Scientist: The target is a DUF86 domain-containing protein, or possibly one domain of it: MSKKGREITDYLNDILGSINDVKEFVSGMTYDAFAADKKTVNAVIRSLEVLGEATKHVPASFRNRHPNIPWNKMAGMRDVLIHDYMGVDLKTVWKVAQERLPEIKPLVEGVVSEKGNE

The starting binder is a nanobody: QVQLVESGGGLVQAGASLRLSCAASGSIPEEDILLIGWYRQAPGKQRELVAAIIPRPPSLNYADSVKGRFTISRDRAKNMVYLQMNSLKPEDTAVYYCNFFTEDTFDPDDSWGQGTQVTVSS

Computed backbone of the complex, before any changes:
């Protein structure tokens, strides 16, 4: 409802929180277990949507100052995962969760550290 | 495309040191590199990022499990990336891979080298 008082760091922390949630949700799983677990699949997809939405709220001026972060790819996260309303590419979801998010995390943490906050 | 050849692994006892090397061939414009990483994959587990160089702003990042023991470095002139691994533990046993993260590799079309096996016996 109201978004009053939301700062850039709130959106950055939402991005990091979404990454950490996905890591927790898939912890200890194989791909086959993940693909067979509809609850976990839906939770991961929802977290990736939250990541994309939080990214869209980061102001363009801030994004332009930090070109080392793949902002456009992050904002379009849902579009990367869903090709039509018939289904989700679970292999791609799995690769994002296992490979891309761990690479993105330190990049975003670096931005938070530049603001002088550990 | 960049081709990656990892080397330097082996069988060692706990507490030993190893230095891994990654020879990268091909060309990536430096401005396209978001992160340079060493990853590992233990049997039955997923590949995890353990050490990273972030070029802009320059910084190093390490997984908690290896912080203080592993050091990533790069020789840009030789197109080499290194991982110095000290105080090795049995839980460090894995195949180790290097890779370059760019916006182009964000999508699932990525390539990995063969990796180099590190086995740490107790």

Where does it sit?

Colleague: On a mostly helical surface. The target offers a loop from Pro67 to Pro70, nonpolar residues such as Ile104, Pro106 and Leu107, and charged ones including Lys73, Lys95, Arg100 and Glu103. All three binding loops, CDR1 to CDR3, touch it, as does the framework. Numbering is sequential along each chain, not an antibody scheme. Every structure and effect on binding here is calculated rather than measured.

Scientist: We compare each mutant with the parent, the best design so far. What about changing the binder's leucine 34 to tyrosine and proline 108 to alanine?

Colleague: The pair is predicted to be advantageous, and becomes the parent. In CDR1, Tyr34 keeps leucine's contacts with the target's Asn68 and Pro70 and adds Ile69, perhaps because its ring covers more of that loop. In CDR3, Ala108 only grazes the target's Lys95, where proline made a backbone hydrogen bond. This mutant alone can't divide the credit.

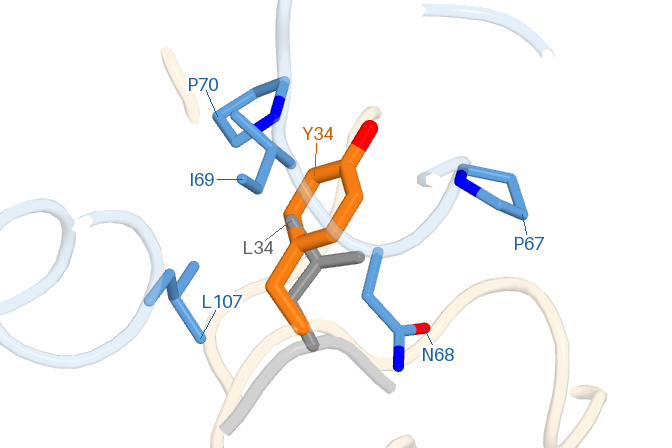
Leucine 34 to tyrosine beside the target's Asn68, Ile69 and Pro70, with the old side chain gray, the new one orange and target residues blue. Throughout, dashed lines are the polar contacts of just the one model drawn; the text counts only contacts that most of the models share.

Scientist: And aspartate 107 to glutamate, in CDR3?

Colleague: That is predicted to be tolerated, with no real gain, so the parent stays. Both acids form a salt bridge with the target's Lys73, and the extra length apparently adds little here.

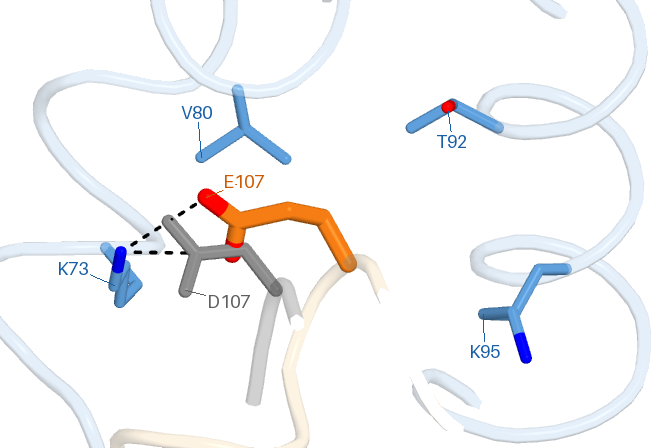
Aspartate 107 to glutamate, with the target's Lys73, Val80 and Lys95.

Scientist: What does isoleucine 54 to threonine do in CDR2?

Colleague: Predicted affinity decreases, and the swap is dropped. Isoleucine rests against the target's Pro106 and Leu107, while threonine reaches only Leu107. A smaller, more polar side chain probably covers this nonpolar patch less well.

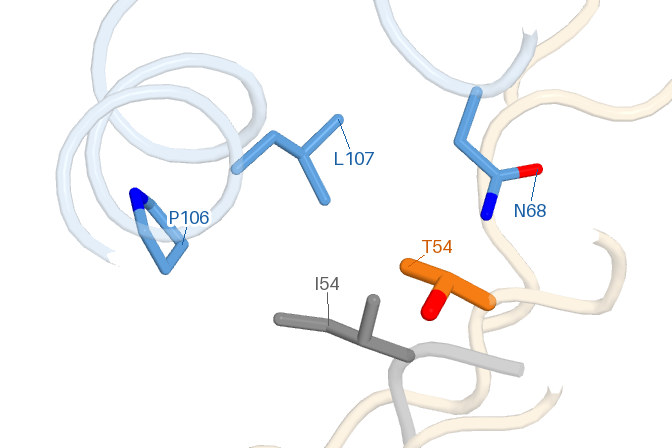
Isoleucine 54 to threonine, near the target's Pro106 and Leu107.

Scientist: Suppose CDR3 takes phenylalanine 101 to valine and glutamate 103 to leucine.

Colleague: Computed binding goes down sharply, so neither is kept. Phe101 touches the target's Pro70, Arg100, Glu103 and Ile104; valine retains only Glu103. The binder's own Glu103 lies against the target's Lys73, which leucine merely brushes, and Tyr34 loses the target's Ile69. Either swap could be responsible.

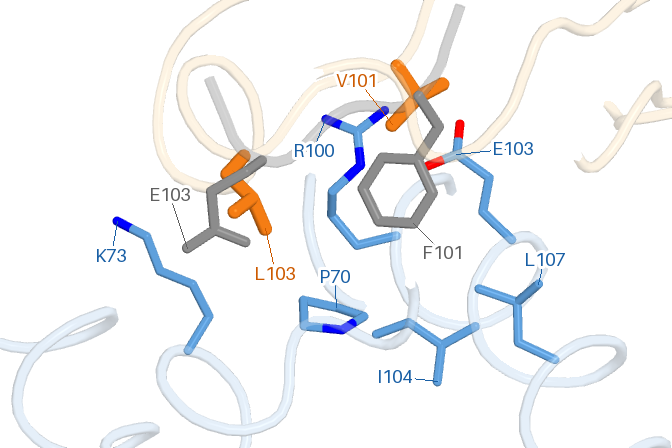
Phenylalanine 101 to valine and glutamate 103 to leucine, with the target's Pro70, Lys73, Arg100 and Glu103.

Scientist: How about phenylalanine 101 to leucine alone?

Colleague: Predicted affinity is essentially unchanged, and the parent stays. Leucine, like valine, keeps only the target's Glu103. The binder's Asp110 also stops crowding the target's like-charged Glu99, which might compensate, but the contacts don't clearly explain the tolerance.

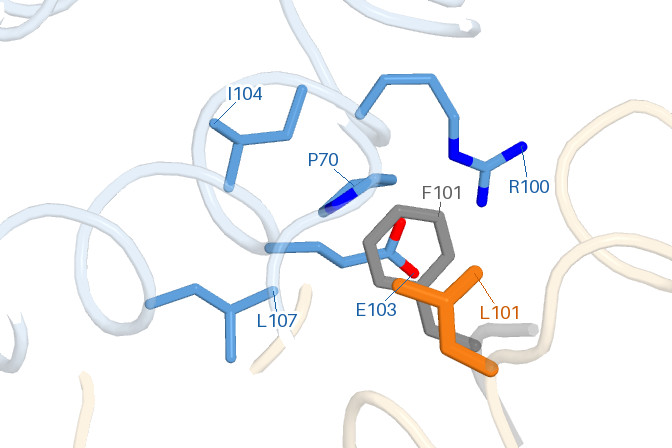
Phenylalanine 101 to leucine, among the target's Pro70, Arg100, Glu103 and Ile104.

Scientist: What happens with threonine 105 to serine, also in CDR3?

Colleague: It is expected to help, and this mutant becomes the parent. Threonine hardly meets the target's Arg100, whereas serine makes a backbone hydrogen bond to it. Losing a methyl group may let the loop settle more comfortably.

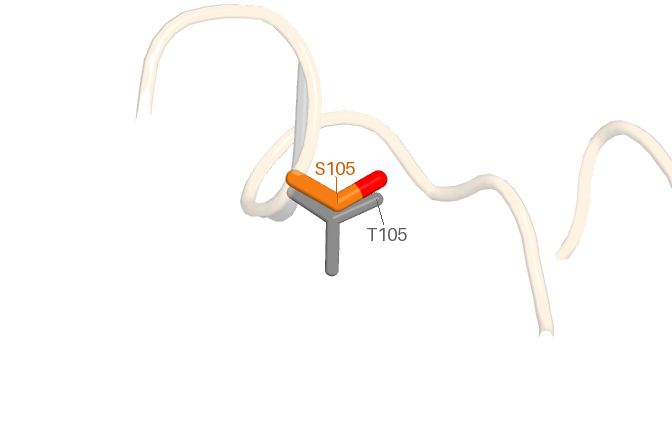
Threonine 105 to serine, with no target residue near enough to be drawn.

Scientist: And isoleucine 33 to tyrosine in CDR1, with proline 57 to phenylalanine in CDR2?

Colleague: That is predicted to be very damaging, and is discarded. Position 33 has no lasting target contact either way. Proline skims the target's Glu114, and phenylalanine skims Glu114 and Asn68. Meanwhile, backbone hydrogen bonds vanish between the binder's Arg56 and the target's Asn68, and between the binder's Phe106 and the target's Arg100. The swaps may distort the loops.

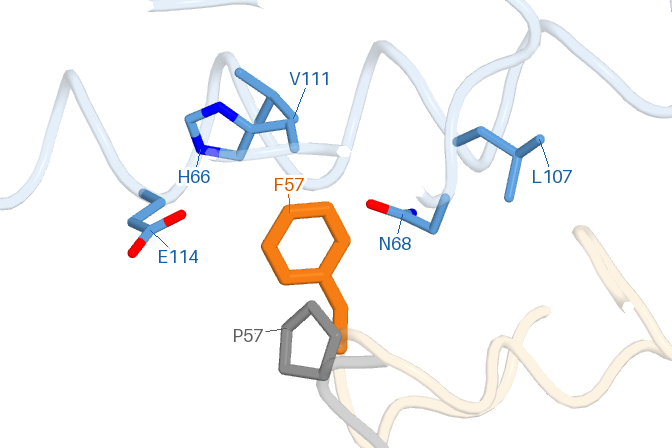
Proline 57 to phenylalanine, near the target's Asn68 and Glu114.

Scientist: What if CDR2 gets isoleucine 54 to leucine and arginine 56 to phenylalanine?

Colleague: Predicted affinity falls steeply, so the parent stands. There, Ile54 covers the target's Pro106 and Leu107, and Arg56 makes its backbone hydrogen bond to Asn68. The mutant can't be placed reliably on the target, so I can't describe new contacts or blame either swap.

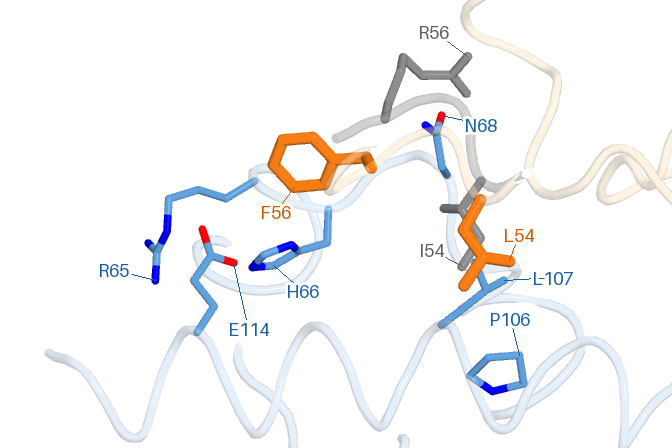
Isoleucine 54 to leucine and arginine 56 to phenylalanine, with the target's Asn68, Pro106 and Leu107.

Scientist: How does phenylalanine 101 to lysine fare with aspartate 107 to glutamine?

Colleague: The pair is expected to hurt badly, and isn't kept. Lysine forms a salt bridge with the target's Glu103, but loses Pro70 and Ile104 and brings positive charge near Arg100. Glutamine trades the salt bridge to the target's Lys73 for a hydrogen bond and touches Val80. The binder's Tyr34 shifts from the target's Ile69 to Leu107. Repulsion and lost nonpolar contact may outweigh the gains.

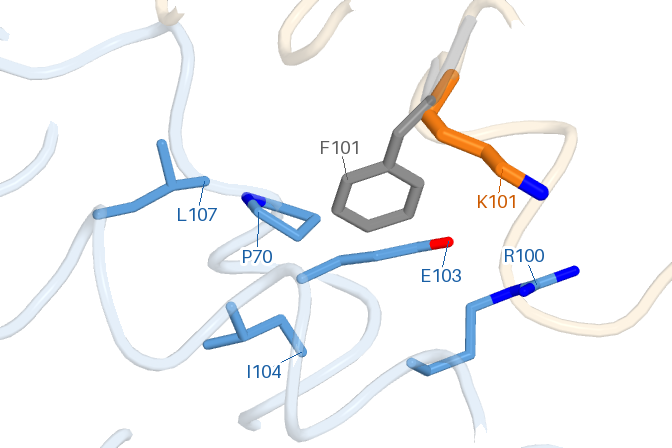
Phenylalanine 101 to lysine, with the target's Arg100, Glu103 and Ile104.

Scientist: What about phenylalanine 106 to isoleucine, in CDR3?

Colleague: Computed binding goes down, so we leave it. Phenylalanine contacts the target's Pro70, Lys73, Val80, Arg100 and Ile104, with a backbone hydrogen bond to Arg100. Isoleucine keeps only Pro70 and Lys73, and the binder's Phe101 loses Pro70. Probably too little replaces what is lost.

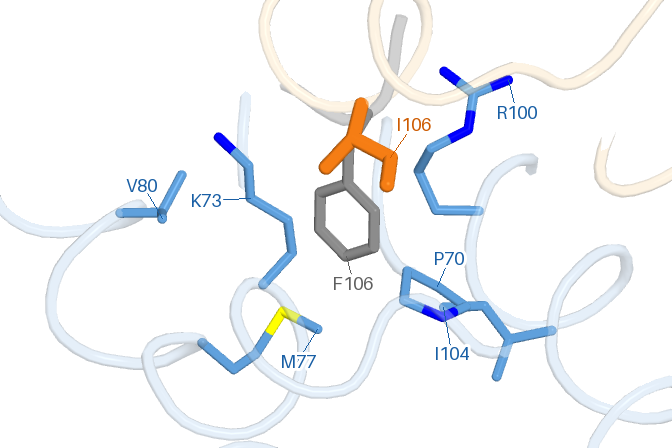
Phenylalanine 106 to isoleucine, among the target's Pro70, Lys73, Val80, Arg100 and Ile104.

Scientist: And phenylalanine 106 to asparagine, combined with aspartate 107 to glutamate?

Colleague: Predicted affinity increases, making this the parent. Asn106 gives up the ring's contacts and only grazes the target's Arg100. Glu107 leaves the target's Lys73, forms a salt bridge with Arg100 and lies against Val80 and Val96. The binder's Phe101 now reaches Lys73, and its Glu103 makes a backbone hydrogen bond there, though Ser105 loses its bond to Arg100. Framework Arg47 gains a salt bridge with the target's Glu99.

Glutamate alone was neutral in an earlier parent, so removing the ring may open room for it. Asparagine is never tried alone, so the credit goes to the pair.

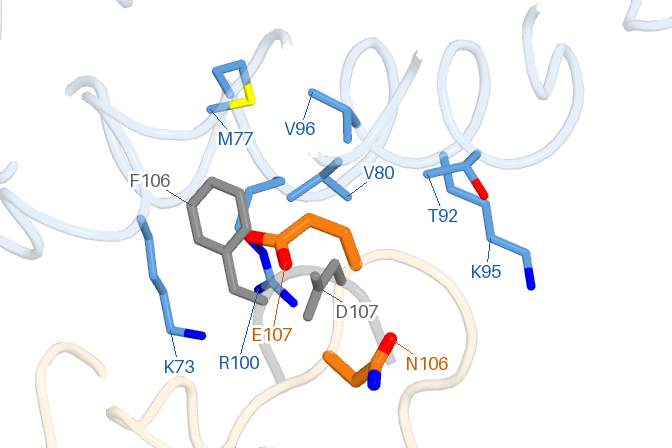
Phenylalanine 106 to asparagine and aspartate 107 to glutamate, with the target's Lys73, Val80, Val96 and Arg100.

Scientist: In CDR1, what of tyrosine 34 to tryptophan with leucine 35 to isoleucine?

Colleague: Together they are predicted to be highly damaging, and are dropped. Trp34 still touches the target's Asn68, Ile69 and Pro70, and Ile35, like leucine, touches its Glu103. These unchanged contacts don't explain the loss.

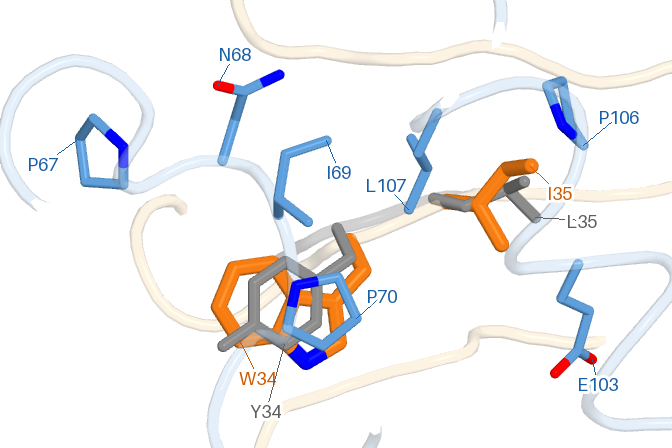
Tyrosine 34 to tryptophan and leucine 35 to isoleucine, with the target's Asn68, Ile69, Pro70 and Glu103.

Scientist: Suppose we make tyrosine 34 to leucine and phenylalanine 101 to leucine.

Colleague: Computed binding drops a long way, and the parent stays. Leu34 loses the target's Ile69. Phe101 by now spans the target's Pro70, Lys73, Arg100, Glu103, Ile104 and Leu107, of which leucine keeps only Glu103. The binder's Glu107 also leaves the target's Val96 and leans on Arg100.

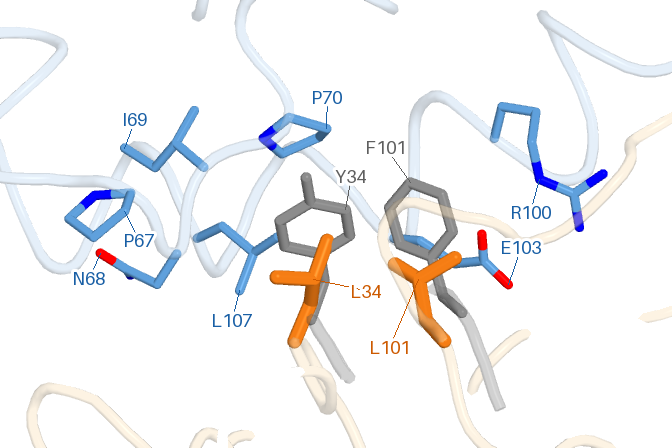
Tyrosine 34 to leucine and phenylalanine 101 to leucine, with the target's Ile69, Pro70, Arg100 and Glu103.

Scientist: And tyrosine 34 to leucine by itself?

Colleague: It is expected to hurt greatly, so tyrosine remains. Leucine keeps the target's Asn68 and Pro70 but misses Ile69, and the binder's Phe101 loses the target's Lys73. This isolates tyrosine's contribution: it seems to fit that loop and may help position Phe101.

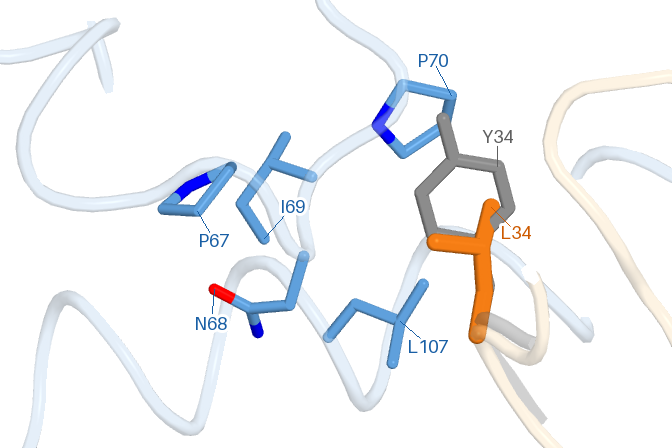
Tyrosine 34 to leucine, beside the target's Asn68, Ile69 and Pro70.

Scientist: What does aspartate 110 to glycine do in CDR3?

Colleague: Predicted affinity decreases, and the swap is set aside. Aspartate forms a salt bridge with the target's Arg100, while sitting near the like-charged Glu99. Glycine holds no stable contact. The attraction probably outweighs the repulsion, and glycine may also loosen the loop.

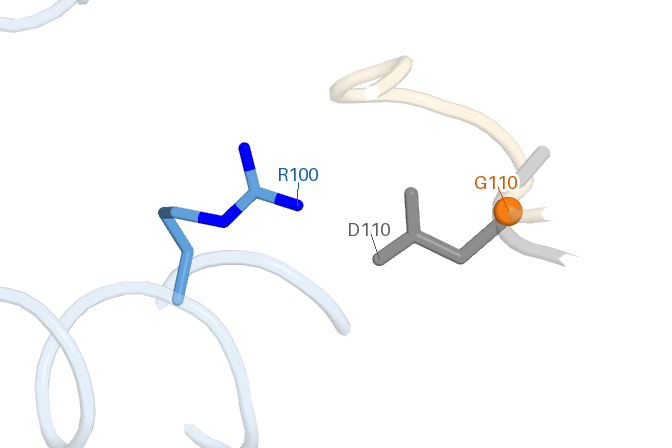
Aspartate 110 to glycine, near the target's Arg100.

Scientist: How about phenylalanine 101 to aspartate?

Colleague: That is predicted to be severely damaging, so it isn't kept. No trustworthy bound arrangement emerges, leaving the new contacts unknown. Plausibly, a short acid suits neither the nonpolar surface that the ring covers nor the target's neighbouring Glu103.

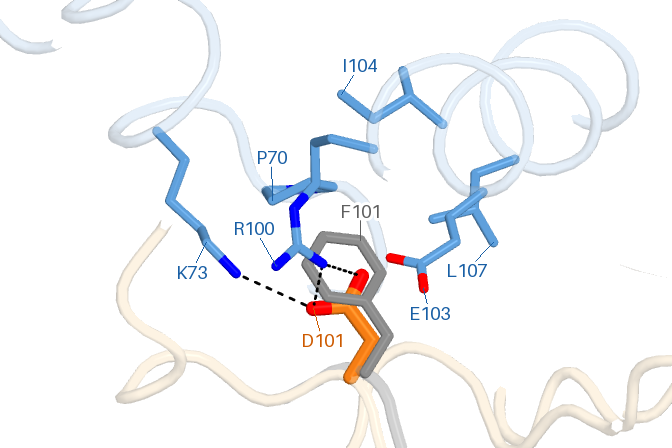
Phenylalanine 101 to aspartate, with the target's Pro70, Glu103, Ile104 and Leu107.

Scientist: And phenylalanine 101 to leucine alone, in this parent?

Colleague: Here computed binding goes down, and phenylalanine stays. Leucine keeps the target's Arg100 and Glu103 but loses Pro70, Lys73, Ile104 and Leu107, while the binder's Glu107 adds contact with Arg100. The same swap was predicted to be tolerated earlier. The ring now reaches further, so there is probably more to lose.

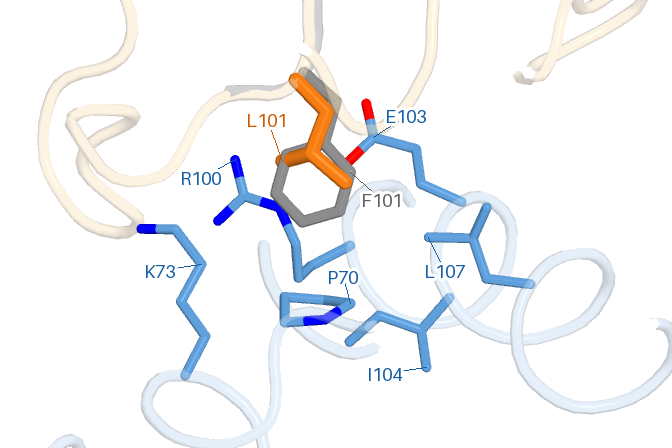
Phenylalanine 101 to leucine, with the target's Pro70, Lys73, Arg100, Ile104 and Leu107.

Scientist: Which design comes out best overall?

Colleague: The one carrying Tyr34, Ser105, Asn106, Glu107 and Ala108. Its predicted binding is far better than the start's, and its interface is modelled with confidence. Its sequence is: QVQLVESGGGLVQAGASLRLSCAASGSIPEEDIYLIGWYRQAPGKQRELVAAIIPRPPSLNYADSVKGRFTISRDRAKNMVYLQMNSLKPEDTAVYYCNFFTEDSNEADDSWGQGTQVTVSS

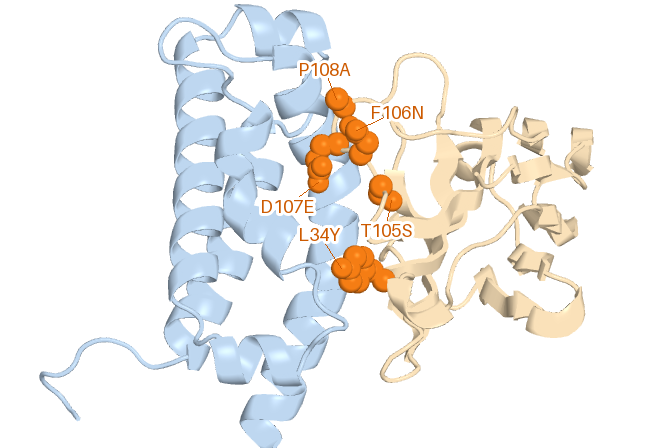
The whole final complex, with the target pale blue, the binder pale orange and side chains that differ from the start as orange spheres.

Scientist: So what does this target want from a binder?

Colleague: The predictions favor tyrosine at binder position 34 against the target's Asn68 to Pro70, phenylalanine at 101 across Pro70, Ile104 and their neighbours, and nonpolar isoleucine at 54 over Pro106 and Leu107. Around the target's Arg100 they favor acids: aspartate at binder position 110, and glutamate at 107 when paired with asparagine at 106. Serine is preferred to threonine at 105. The binder's Tyr39, Gln46 and Arg47 add framework contacts with the target's Glu103, Trp94 and Glu99 respectively, though they are never varied.

The predictions argue against shrinking binder positions 34, 54 or 110, against a charge or, in the final setting, leucine at 101, and against isoleucine at 106. Mutants with new aromatic rings at 33 and 57, or at 56, or with tryptophan at 34 also fare poorly, though those swaps only appear in pairs.